An arginine set among hydrophobic helix residues marked the binding site on the target, an archaeal DUF2383 domain-containing protein. The binder was a 78-residue helical miniprotein. All structures and outcomes described here were computed, and none was measured.

Target: MDVSTSTLAAAVQGVRALISAYDGYEKGRFMKSDEAVRAEIQRRCEMLSRHAEKLQGDMHAAGNRAGRTSLENMIESINILRNEAQFSITSNHVSQHTGIGKLKAKAVRKLVEHDGEVLQALVDTTRMANELADEMSDLEDDAVNAKIADWHQKLTRTRNMYLERNMYIDGLTKR

Starting binder: MITKEEIIERIKEMVALLETGTDEGTNEVVKKLLELVKLAKEAGYTKEELSKLNDESYEKNPDPKVMAVFNLFLKVFQ

Predicted starting complex, target first:
Amino acid sequence: MDVSTSTLAAAVQGVRALISAYDGYEKGRFMKSDEAVRAEIQRRCEMLSRHAEKLQGDMHAAGNRAGRTSLENMIESINILRNEAQFSITSNHVSQHTGIGKLKAKAVRKLVEHDGEVLQALVDTTRMANELADEMSDLEDDAVNAKIADWHQKLTRTRNMYLERNMYIDGLTKR
Amino acid sequence: MITKEEIIERIKEMVALLETGTDEGTNEVVKKLLELVKLAKEAGYTKEELSKLNDESYEKNPDPKVMAVFNLFLKVFQ
Repeated sequence: MDVSTSTLAAAVQGVRALISAYDGYEKGRFMKSDEAVRAEIQRRCEMLSRHAEKLQGDMHAAGNRAGRTSLENMIESINILRNEAQFSITSNHVSQHTGIGKLKAKAVRKLVEHDGEVLQALVDTTRMANELADEMSDLEDDAVNAKIADWHQKLTRTRNMYLERNMYIDGLTKR
Repeated sequence: MITKEEIIERIKEMVALLETGTDEGTNEVVKKLLELVKLAKEAGYTKEELSKLNDESYEKNPDPKVMAVFNLFLKVFQ
């Protein structure tokens, strides 16, 4: 398979983030792994928020009012995702003491795959912020604003992916 | 020809590299992943056989880190 270096590297970074989230928990406890993944999502949202706030300041200094407003909306969306990860409770169907080894491998595989994709999407979202920061001084306001919109759309899609994980968590203990 | 056991061992090596949290480890995993895909295709494995190996490995020794890297390997293998 031929995959662009940047695409493969982003996928590997997503898995690195997932592995980092799993680090330090007791093996065999699903709830510890879930809490760690949600904490990693929160941490990445905090990082995205700092990017958005810096870019918002740049829009203010440049006099780009539409871009500034778009970034305020982006910041709000980031905070919604962060709060959902922080305050979401894993499905009531999974005991806090359920050992990972008691869960079906196929169901765990689907959840692990999905969480890796969510974290990869967050890596991609951070990359988009960095690219915008690097390019914006060479772009007209309309082009900058279009890139902000694309960035926000990526976050919205990432949030929708995150919300879908409840379906995979429910599947861990169902038939 | 690479064996199922050697595939699992290489997946575990990649887990260890990613546990370092470094860009060097990330870059090395990119290389190892591509090499493993090449070796698995040369040995004639199918995606279905490798997916079964992933599930069997997890059932024997549940480790979500191994599963995460194996899932990535399967994605690249395709």

At the start, binder helices 1 and 2 met that arginine, R16, and the target's L8, V12 and I19. Helices 3 and 4 covered the target's Y22 and its stretch from I100 to V112.

Introduced into the starting binder, D63N was a predicted improvement for binding. In the loop before helix 4, the aspartate had only grazed target K27, and the asparagine held no lasting contact. The contacts did not explain the gain, and the variant became the current lead.

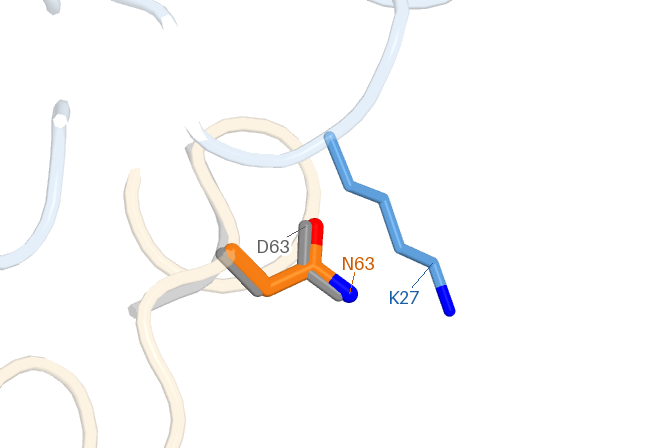
D63N beside target K27, with the old side chain in gray, the new one in orange and target residues in blue. These views use one predicted model apiece and draw its polar contacts as dashes; the discussion ignores those that don't recur across predictions.

Against the current lead, the P64M variant won on predicted affinity. At the start of helix 4, proline had touched target Y22, Y25 and I100. Methionine gave up Y25 but added S33, V108 and V112, and binder P62 gained I100. The long, flexible side chain probably filled a largely hydrophobic space beyond proline's reach. It was carried forward.

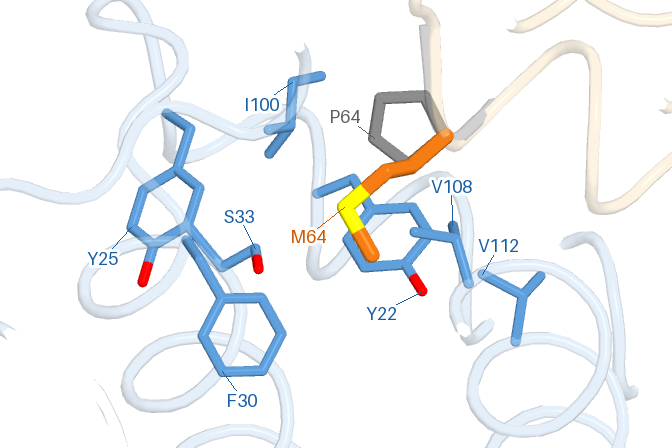
P64M among target Y22, Y25, F30, S33, I100, V108 and V112.

Logged K4E with T26S. Predicted affinity for the target: improved. Position 4, in helix 1, had no stable contact with either charge. In helix 2, serine kept threonine's hydrogen bond to target R16 but, lacking the methyl group, lost V12. Binder L18 also left target V12, and binder E59 left A105. These losses offered no reason for the gain, and both replacements joined the lead.

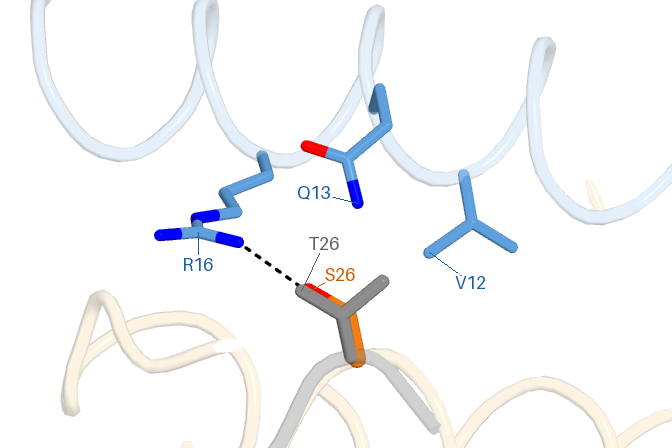
T26S near target V12, Q13 and R16.

With S51Q and M64E, the binder's predicted affinity fell sharply. Position 51, in helix 3, lost a faint contact with target R109. Glutamate 64 formed a salt bridge with R109 but abandoned I100, V108 and V112. The binder shifted, and its D55 lost its own bridge to R109. A charge was probably ill suited to the methionine's hydrophobic surroundings. The lead was unchanged.

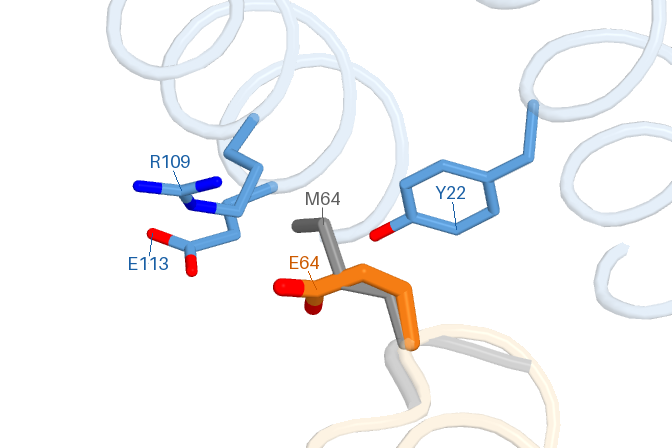
M64E with target Y22, R109 and E113, the old binder laid onto the new pose.

Introduced together in helix 3, Y58F and E59F were a predicted setback. Phenylalanine 58 lay against target I100, A105 and V108 but lacked the hydroxyl that had hydrogen-bonded to the I100 backbone. Position 59 went from brushing A105 to no stable contact. The missing hydrogen bond was a plausible cost, though it was not tested alone. Both were dropped.

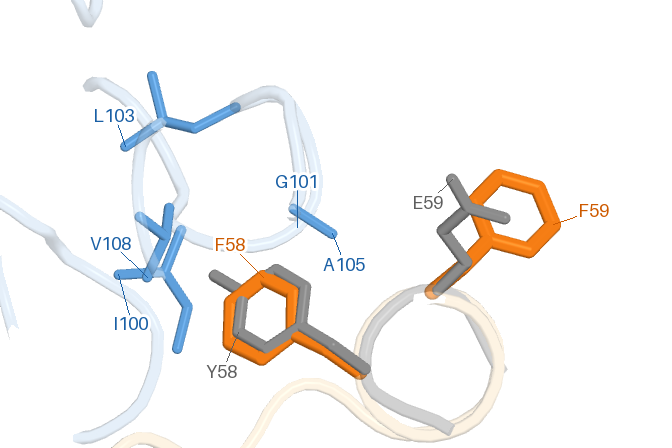
Y58F and E59F near target I100, G101, L103, A105 and V108.

Against the current lead, the L18A and N54L variant won on predicted affinity. In helix 1, alanine only skimmed target R16 and I19, where leucine had rested. In helix 3, leucine 54 settled against target R109, which asparagine had hardly reached. Leucine may have suited the arginine's aliphatic stem, but the credit could not be divided. This variant became the lead.

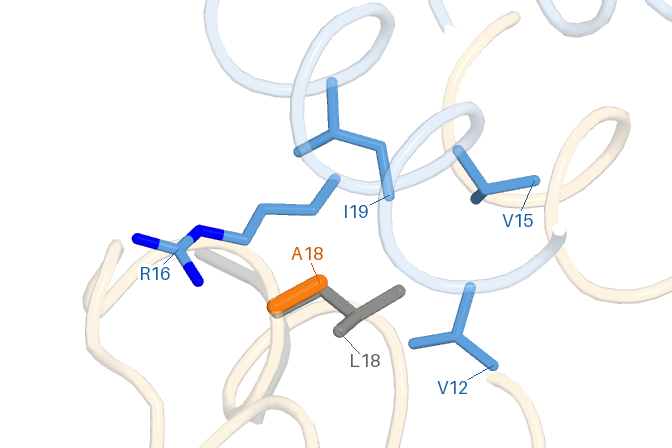
L18A facing target V12, V15, R16 and I19.

Logged P62R with M67I. Predicted affinity: much worse. In the loop, arginine kept target G101 but lost proline's contact with I100. In helix 4, isoleucine retained only R109 and V112, whereas methionine had also reached A105 and V108. The shorter, branched side chain seemed unable to span that patch, and the loop change may have added to the loss. Neither was kept.

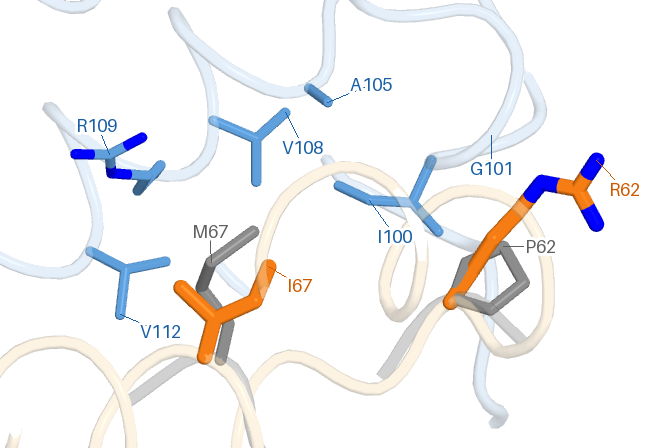
M67I and P62R with target I100, G101, A105, V108, R109 and V112.

Under N63R and M64T, predicted affinity fell steeply. In the current lead, N63 had come to rest on target K27, and arginine merely brushed E26. Threonine 64 kept Y22, V112 and a backbone hydrogen bond with E26, but lost F30, I100 and V108. Binder K65 also lost its salt bridge to target E26. Threonine was probably too small for the space, and the pair was discarded.

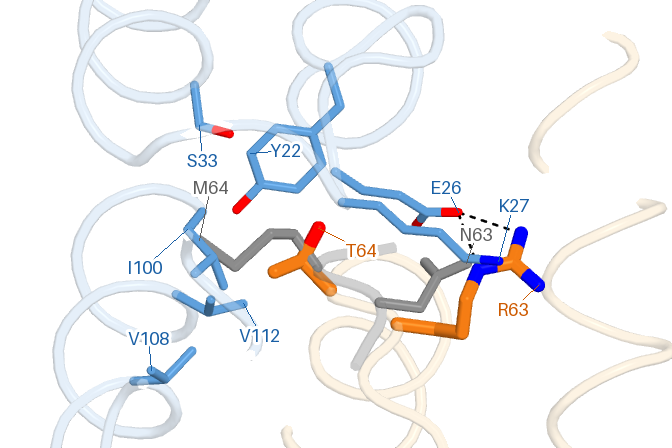
M64T and N63R with target Y22, E26, K27, S33, I100, V108 and V112.

Introduced alone in helix 4, K65R was a large predicted setback. Lysine had lain along target I19, Y22 and E26, forming a salt bridge with the last. Arginine kept all of this and added a bridge to target D23 and a hydrogen bond to the I19 backbone. The richer contacts left the loss unexplained. Lysine stayed.

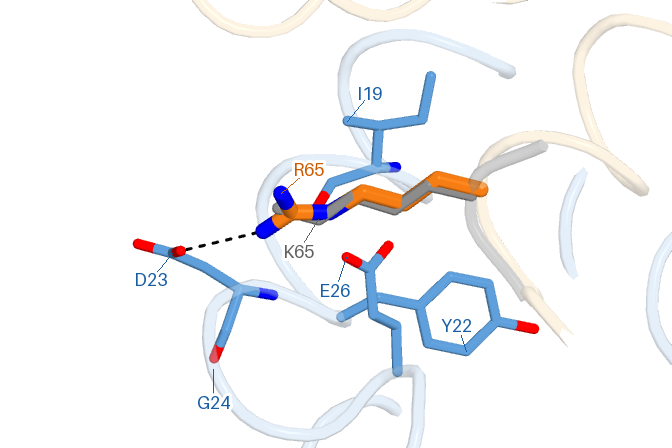
K65R with target I19, Y22, D23, G24 and E26.

Against the current lead, the D23N and L54I variant lost on predicted affinity. Neutralizing binder D23, in helix 2, removed its salt bridge with target R16, and isoleucine 54 scarcely reached R109. Binder M64 and K65 also loosened from target E26, while binder E19 came near the like-charged target D23. Any of these could have contributed, and the variant was set aside.

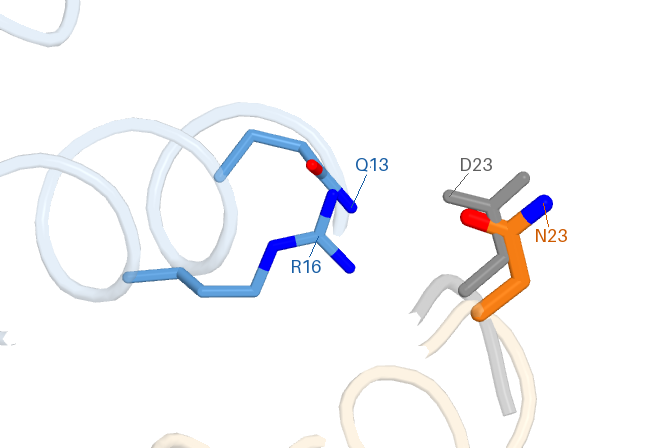
D23N near target Q13 and R16.

Logged M67Q. Predicted affinity: much worse. Glutamine still touched target V108, R109 and V112 but lost A105, and binder M64 came away from V108 and V112. Since glutamine is close to methionine in length, its polar amide was the likely mismatch with this patch. Methionine was retained.

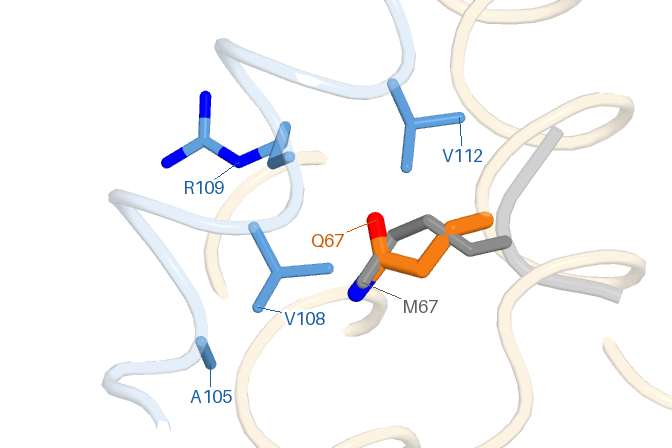
M67Q facing target A105, V108, R109 and V112.

Modified by L74E in helix 4, the binder dropped far in predicted affinity. Leucine and glutamate alike only grazed target R109, and no salt bridge formed. Farther away, binder M64 and K65 lost contacts with target E26, and binder E19 approached target D23. The effect looked indirect, perhaps because leucine helped hold the binder's helices together. The lead stood.

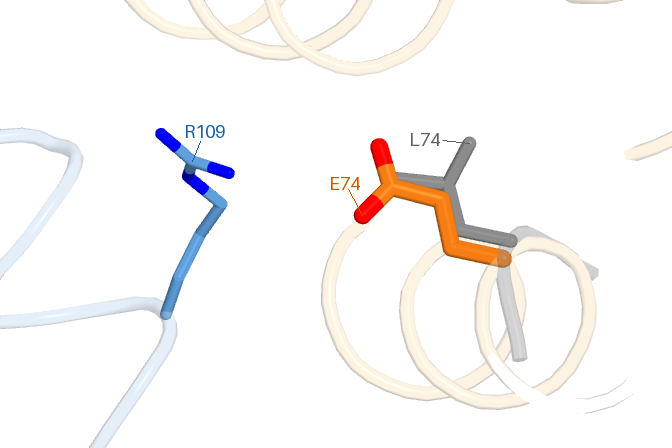
L74E near target R109.

Introduced into helix 3, D55L was a large predicted setback. Aspartate had touched target A105 and formed salt bridges with both K106 and R109, whereas leucine made no lasting contact. Binder S26 also lost a hydrogen bond to target Q13, and M64 left E26. This basic spot appeared to need the negative charge, and D55 was kept.

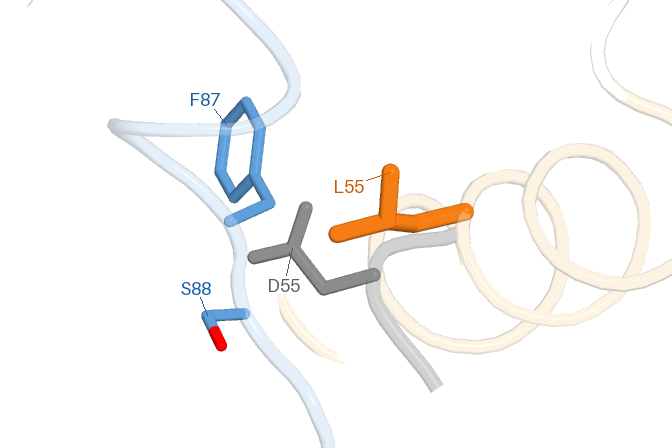
D55L with target F87 and S88, the old binder laid onto the new pose.

Against the current lead, the L54R and L74N variant lost heavily on predicted affinity. Neither new residue held a target contact, where leucine 54 had leaned on R109 and leucine 74 had skimmed it. Binder Y58 lost target V108 and its hydrogen bond to I100. Repulsion between the new arginine and R109 was one possible cause, and a polar residue at 74 another. Both were rejected.

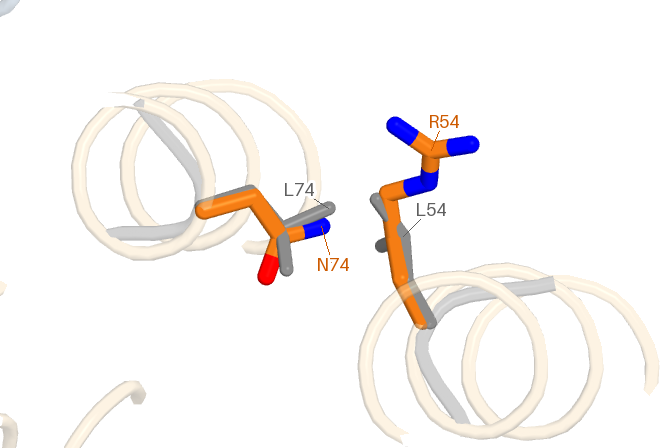
L54R and L74N, the old binder laid onto the new pose, with no target residue close enough to draw.

Logged A18L with N71L. Predicted affinity: worsened. Restoring leucine 18 recovered its contacts with target R16 and I19. In helix 4, leucine 71 touched R109, V112 and E113 but could not make asparagine's hydrogen bond to the R109 backbone. Binder L33 also left target L8. The lost hydrogen bond or the bulk at 18 may have been responsible, and neither replacement was adopted.

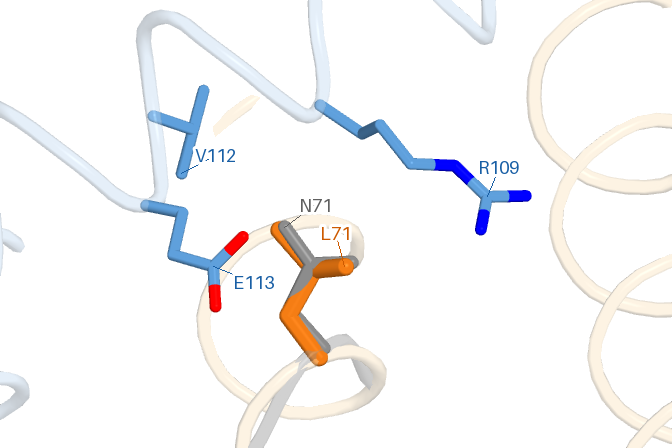
N71L with target R109, V112 and E113.

The best design overall carried K4E, L18A, T26S, N54L, D63N and P64M. It was predicted to bind far better than the start, with a confidently modelled interface.

Final binder: MITEEEIIERIKEMVALAETGTDEGSNEVVKKLLELVKLAKEAGYTKEELSKLLDESYEKNPNMKVMAVFNLFLKVFQ

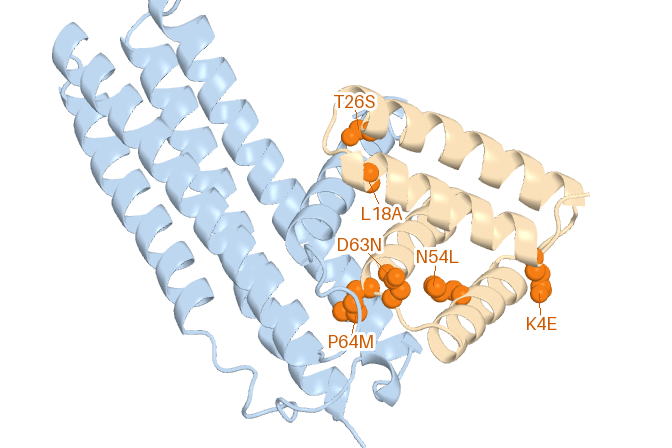
The final complex, with the target in pale blue, the binder in pale orange and side chains that differ from the start as orange spheres.

The predictions favored long, unbranched, nonpolar side chains at binder positions 64 and 67, where methionines covered the target's Y22, F30, I100, A105, V108 and V112 between them. They also favored aspartate at 55 against target K106 and R109, lysine over arginine at 65, asparagine over aspartate at 63, and leucine over glutamate at 74.

Less firmly, since the evidence came from paired replacements, they favored binder Y58 and N71 for hydrogen bonds to the target backbone, L54 beside target R109, P62 against I100, and D23, S26 and a small residue at 18 around target R16. Binder V29, V30, L33, L34 and L72 covered the target's L8 and V12 but were never varied. The changes to avoid, by these predictions, were polar or shorter side chains in place of the methionines and loss of the charge at 55. Added contacts alone did not guarantee stronger predicted binding.